Reshaping a nanobody against a Bryobacterales UPF0235 protein

On the UPF0235 protein ENS53_04965 from Bryobacterales, this nanobody covers a strand near the N-terminus, a neighboring loop and the hydrophobic side of a helix. The patch mixes exposed backbone with charged and oily side chains. Every structure and binding effect described here is computed, and none has been measured.

Target sequence: MFDTVDLKIKVIPKSSRNEIAGRLPDGTLRVKVAAPPEKGKANAELRSFLARRLGVAKSAVTIVAGEASHHKVVRVEGGESGWLERLRPDGPET

Starting nanobody: QVQLVESGGGLVQAGGSLKVSCAASGRSSRLMGMAWFRQAPGKEREFVSGITYDGSPSYADSVKGRFTISRDNTKNTVSLQMDSLKPEDTAVYYCAASRFYNLLLGNEGDYQYWGQGTQVTVSS

Residues are numbered sequentially along each chain, not by an antibody scheme. At the start, binder Arg30 in CDR1 pairs backbone to backbone with target Thr4, and Arg99 and Tyr101 in CDR3 do the same with target Asp6. Binder Asp110 forms a salt bridge with target Lys8. All mutations are in the binder, and each variant is built on and compared with the best design so far.

What do Arg30→Asn in CDR1 and Leu103→Arg in CDR3 do together?

Result: The pair is predicted to be strongly deleterious. Beforehand, Arg30 bonds to the backbone of target Thr4, while Leu103 only grazes target Lys8. The variant cannot be placed reliably on the target, so its contacts offer no explanation. The starting design stays.

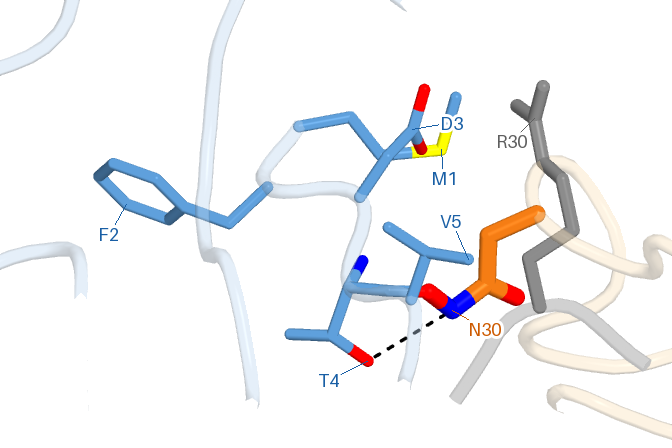
Arg30→Asn beside target Met1 through Val5, with the old side chain gray, the new one orange and target residues blue. Dashes in these pictures mark polar contacts in a single prediction; some don't hold up in repeat predictions, and the text doesn't count them.

How does Asn102→Trp in CDR3 fare?

Result: It is predicted to be roughly neutral. Asn102 hydrogen bonds to the backbone of target Lys8 and Gly27. Tryptophan gives up those bonds and lies against target Leu7, Arg23, Gly27, Leu29 and Leu87, so broad packing may compensate for the lost polar contacts. Asparagine is retained.

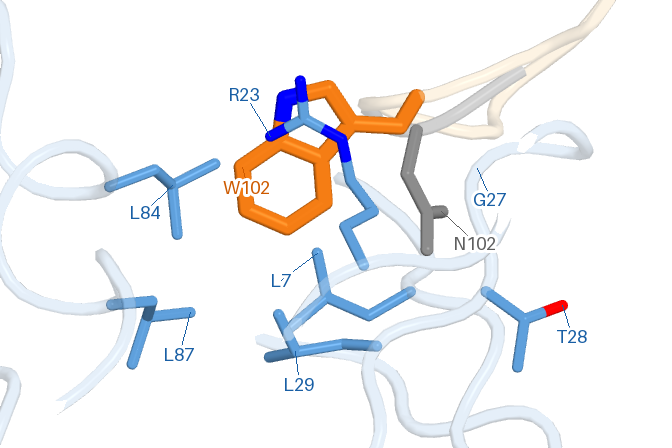
Asn102→Trp with target Leu7, Arg23, Gly27, Leu29 and Leu87.

What about Ser29→Gly in CDR1?

Result: Predicted affinity increases. Both residues merely brush target Thr4, but binder Arg30 now rests against target Val5, and binder Arg99 against Thr4 and Val5. Glycine's flexibility may let the loops settle closer to the strand. Gly29 is carried forward.

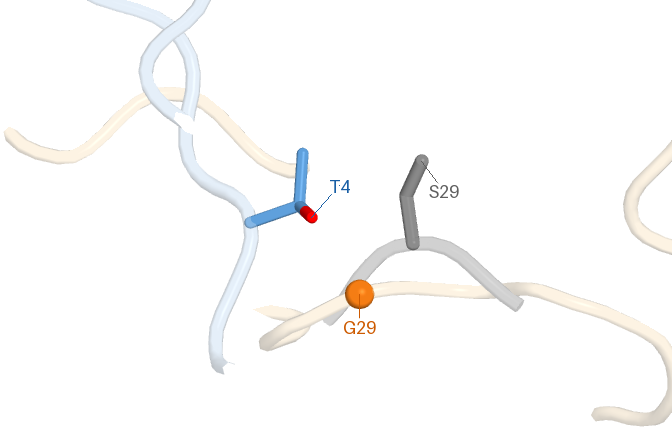
Ser29→Gly with target Thr4.

What follows from Arg99→Lys in CDR3?

Result: Predicted affinity decreases sharply. Lysine preserves the backbone pairing with target Asp6 and still sits near the like charge of target Arg75, but loses the packing on Thr4 and Val5. Binder Phe100 also leaves target Leu7. Arginine's broad, flat tip seems to supply something that charge alone does not, and it stays.

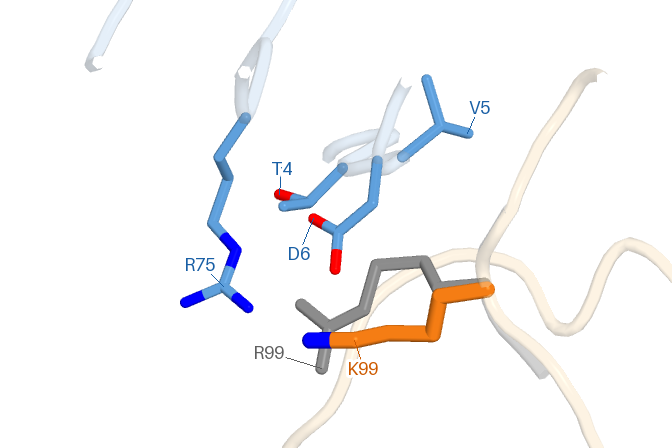
Arg99→Lys with target Thr4, Val5, Asp6 and Arg75.

How does CDR3 respond to Tyr101→Leu with Asn102→Leu?

Result: This combination is predicted to be highly deleterious. It replaces both a ring lying against target Leu7, Leu84 and Leu87 and an amide bonded to the target backbone. No dependable complex emerges, and this variant alone cannot separate the two effects. It is set aside.

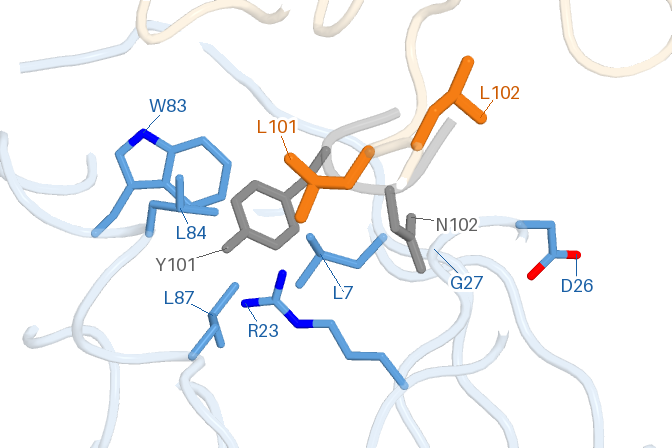
Tyr101→Leu and Asn102→Leu with target Leu7, Gly27, Trp83, Leu84 and Leu87.

And Phe100→Tyr with Tyr101→Leu?

Result: The pair is predicted to be beneficial. Tyr100 keeps phenylalanine's contacts with target Asp6, Lys8 and Val73, though not Leu7. Leu101 retains the backbone pairing and the packing on target Leu7 and Leu84, while exchanging Leu87 for Trp83. Binder Arg30 gains a hydrogen bond to the backbone of target Gly79, and binder Arg99 one to target Thr4. A branched side chain may fit better between strand and helix, although either mutation could be responsible. Both are kept.

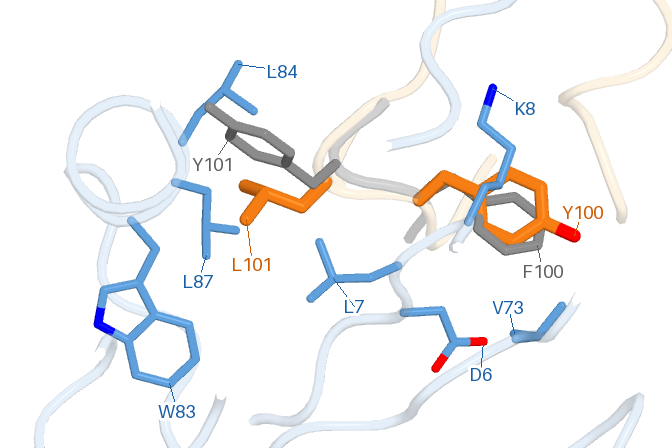
Phe100→Tyr and Tyr101→Leu with target Asp6, Leu7, Lys8, Val73, Trp83 and Leu84.

What happens with Arg30→Ser plus Asn102→Leu?

Result: There is a large decrease in predicted affinity. The mutations remove Arg30's salt bridge to target Asp3 and the amide that Asn102 offers to target Lys8 and Gly27. The modelled arrangement is too uncertain to show what replaces them, and the variant is dropped.

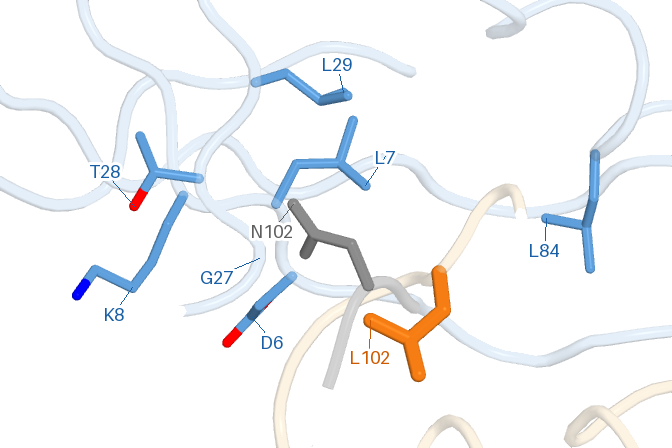
Asn102→Leu with target Leu7, Lys8, Gly27 and Leu29.

What does Asn102→Leu do by itself?

Result: Alone, it is predicted to be strongly deleterious. Again there is no trustworthy placement, and this mutation could account for both earlier setbacks that include it. Leucine cannot make asparagine's side-chain hydrogen bonds and is presumably too small to compensate as tryptophan might. Asn102 remains.

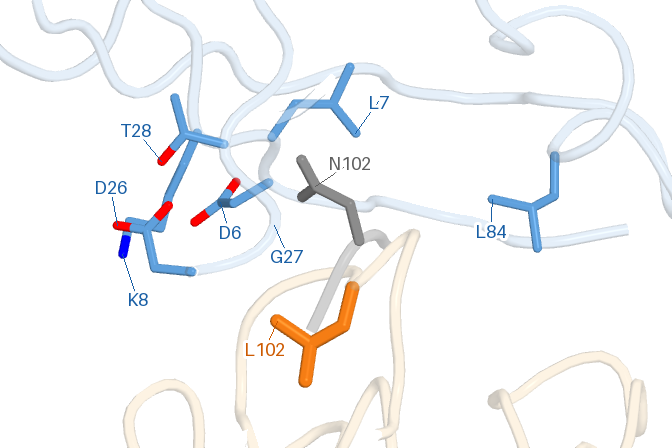
Asn102→Leu with target Leu7, Lys8, Asp26 and Gly27.

What is the effect of Leu101→Phe?

Result: Predicted affinity decreases steeply. Like the original tyrosine, phenylalanine touches target Leu87 instead of Trp83. The hydrogen bonds from binder Arg30 to target Gly79 and from binder Arg99 to target Thr4 disappear, suggesting that a ring here shifts the seating of both loops. Leu101 stays.

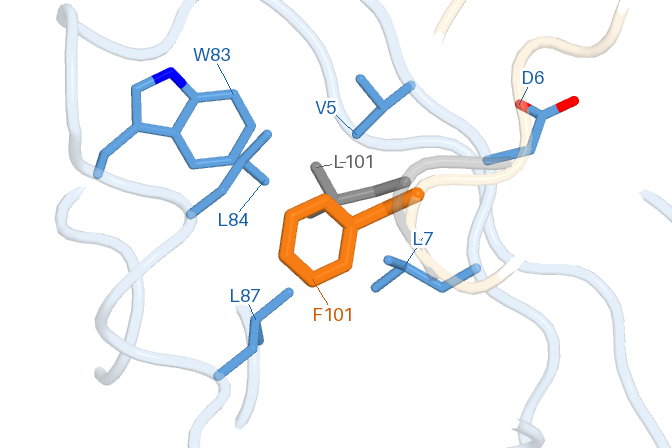
Leu101→Phe with target Leu7, Trp83, Leu84 and Leu87.

Further along CDR3, what comes of Leu104→Phe and Asn107→Asp?

Result: Together they are predicted to be deleterious. Leu104 leans on Asp26 in the target loop, whereas phenylalanine only skims Asp26 and Lys8. Position 107 loses its faint contact with Asp26, possibly through repulsion between the acids. Either change could matter, and neither is adopted.

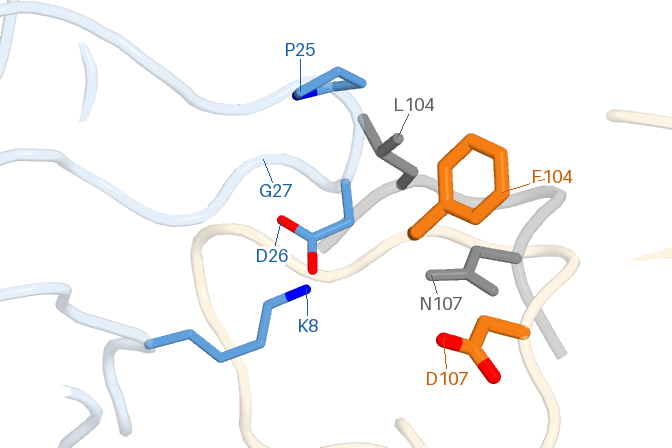
Leu104→Phe and Asn107→Asp with target Lys8, Pro25, Asp26 and Gly27.

How does Arg30→Ser fare on its own?

Result: It is predicted to be beneficial. Arginine's contacts with target Asp3, Val5 and Gly79 go, salt bridge included, and serine hydrogen bonds to both the backbone and side chain of target Thr4. Binder Met32 and Tyr53 now reach target Phe2, with Tyr53 also meeting target Ser81. The small hydroxyl side chain may hold the strand while making room for the target's N-terminus. Ser30 joins the best design so far.

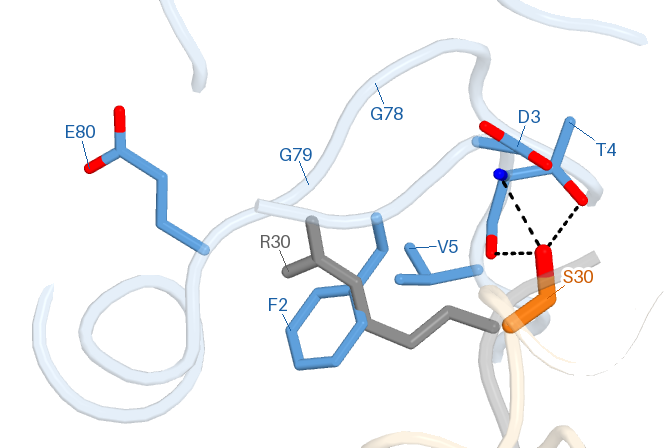
Arg30→Ser with target Phe2, Asp3, Thr4, Val5 and Gly79.

What does Asn102→Gln change?

Result: Predicted affinity decreases. Glutamine still bonds to the backbone of target Lys8 and Gly27, but the bond from its own backbone to Lys8 is lost, as is binder Arg99's salt bridge with target Asp6. The extra methylene probably nudges CDR3 out of position. Asparagine is kept.

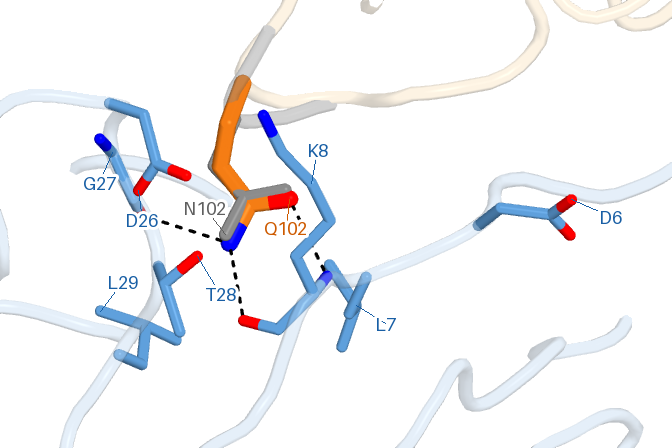
Asn102→Gln with target Asp6, Leu7, Lys8 and Gly27.

What about Met32→Val in CDR1 with Tyr53→Phe in CDR2?

Result: The pair increases predicted affinity. Valine keeps methionine's contacts with target Phe2 and Val5. The ring at 53 stays on target Phe2 and trades Ser81 for Met1, while binder Leu101 gains target Val5. Compact, nonpolar side chains plausibly suit this oily end of the target, though their contributions are not separated. Both are carried forward.

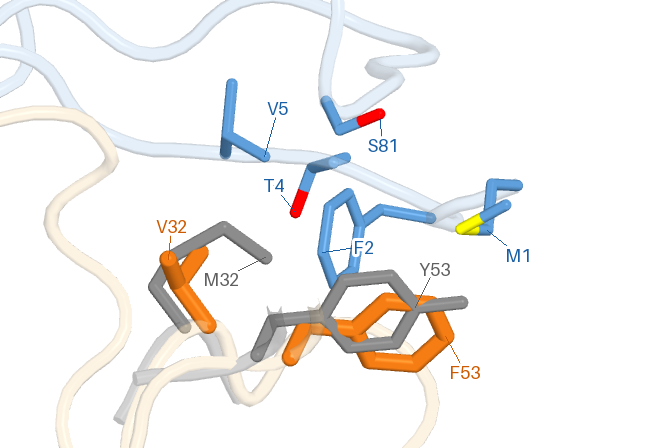
Met32→Val and Tyr53→Phe with target Met1, Phe2, Val5 and Ser81.

How do Gly29→Trp and Arg99→Asn play out?

Result: They are predicted to be strongly deleterious. Gly29 by now pairs with the backbone of target Asp3, whereas tryptophan finds no lasting partner. Asn99 hydrogen bonds to target Asp6 but lacks arginine's salt bridge there and its bond to Thr4. Binder Ser30 also loses Thr4, and binder Val32 leaves target Phe2. Despite new contacts elsewhere, the fit along the strand appears disturbed by one or both mutations. Neither is kept.

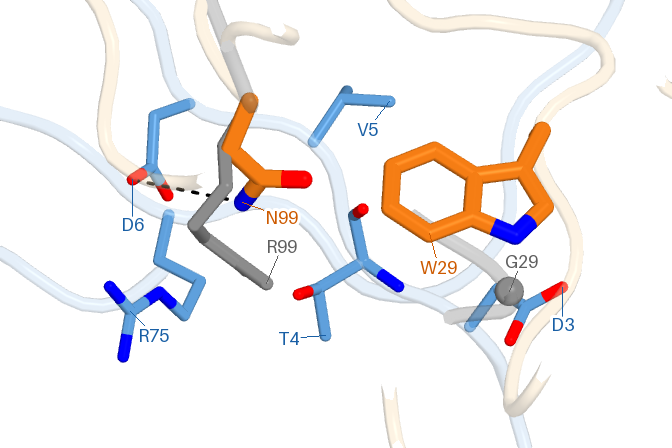
Gly29→Trp and Arg99→Asn with target Asp3 through Asp6 and Arg75.

What happens when Ser30→His accompanies Asn102→Phe?

Result: Predicted affinity decreases greatly. Histidine hardly reaches target Asp3 and Thr4, forfeiting serine's hydrogen bonds. Phenylalanine exchanges asparagine's bonds for packing on much the same target surface that Trp102 covers in the earlier variant. Losing polar anchors in both loops may be too costly, though the share of each is unknown. Ser30 and Asn102 remain.

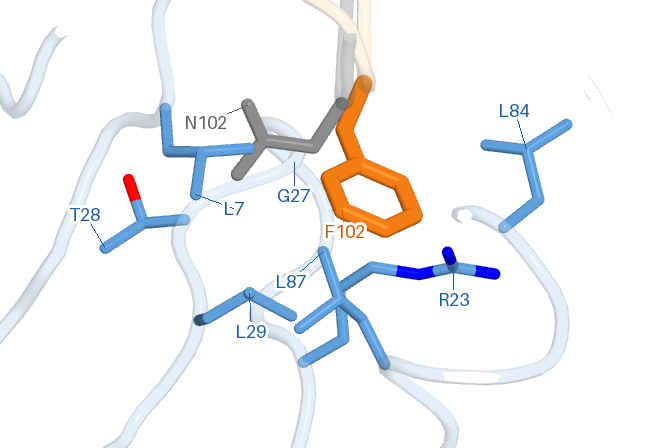
Asn102→Phe with target Leu7, Arg23, Gly27, Leu29, Leu84 and Leu87.

What do Phe53→Trp in CDR2 and Asp110→Glu in CDR3 bring?

Result: The variant is predicted to be deleterious. Tryptophan keeps target Phe2 but leaves Met1 for the more polar Glu80 and Ser81. Glutamate preserves the salt bridge with target Lys8, while binder Tyr100 loses target Val73. The larger ring may fit less well, but the longer acid cannot be ruled out. Both are discarded.

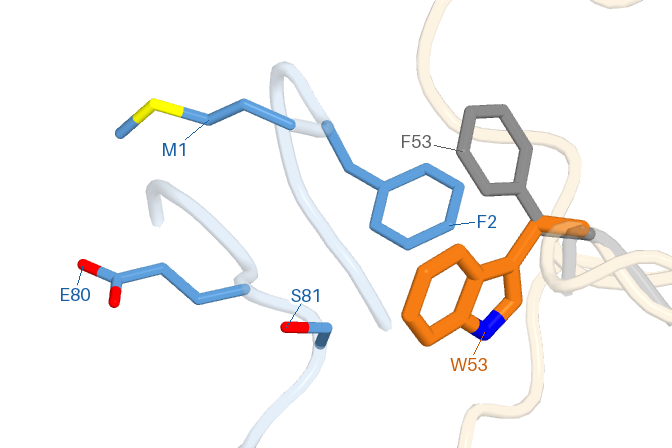
Phe53→Trp with target Met1, Phe2, Glu80 and Ser81.

The best design overall combines Ser29→Gly, Arg30→Ser, Met32→Val, Tyr53→Phe, Phe100→Tyr and Tyr101→Leu. Its predicted affinity is far higher than that of the starting nanobody, and its interface is modelled with confidence.

Final nanobody: QVQLVESGGGLVQAGGSLKVSCAASGRSGSLVGMAWFRQAPGKEREFVSGITFDGSPSYADSVKGRFTISRDNTKNTVSLQMDSLKPEDTAVYYCAASRYLNLLLGNEGDYQYWGQGTQVTVSS

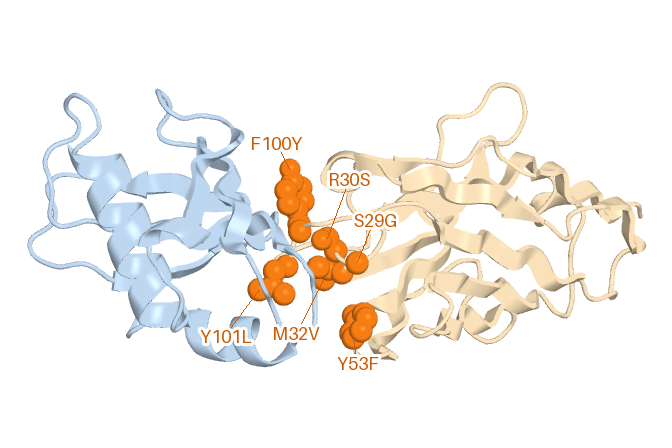
The whole final complex, with the target pale blue, the binder pale orange and side chains that differ from the start as orange spheres.

For this target, the predictions favor a binder that follows the N-terminal strand, pairing backbone with target Asp3 through position 29 and with Asp6 through positions 99 and 101. In CDR1 they favor small residues: glycine at 29 and serine at 30, whose hydroxyl meets target Thr4. Binder Val32 and Phe53, favored as a pair, cover the hydrophobic target residues Met1, Phe2 and Val5.

In CDR3, the predictions favor arginine at 99 to span target Thr4 and Asp6, leucine at 101 between strand and helix, and asparagine at 102 to bond to exposed target backbone. Tryptophan is a roughly neutral alternative at 102. An aromatic ring at 100, leucine at 104 against target Asp26 and aspartate at 110 opposite target Lys8 complete the interface.

The clearest substitutions to avoid, by these predictions, are lysine at 99, phenylalanine at 101, and leucine or glutamine at 102. Bulkier rings at 29, 30, 53 and 104 are also suspect, although they appear only in paired mutations.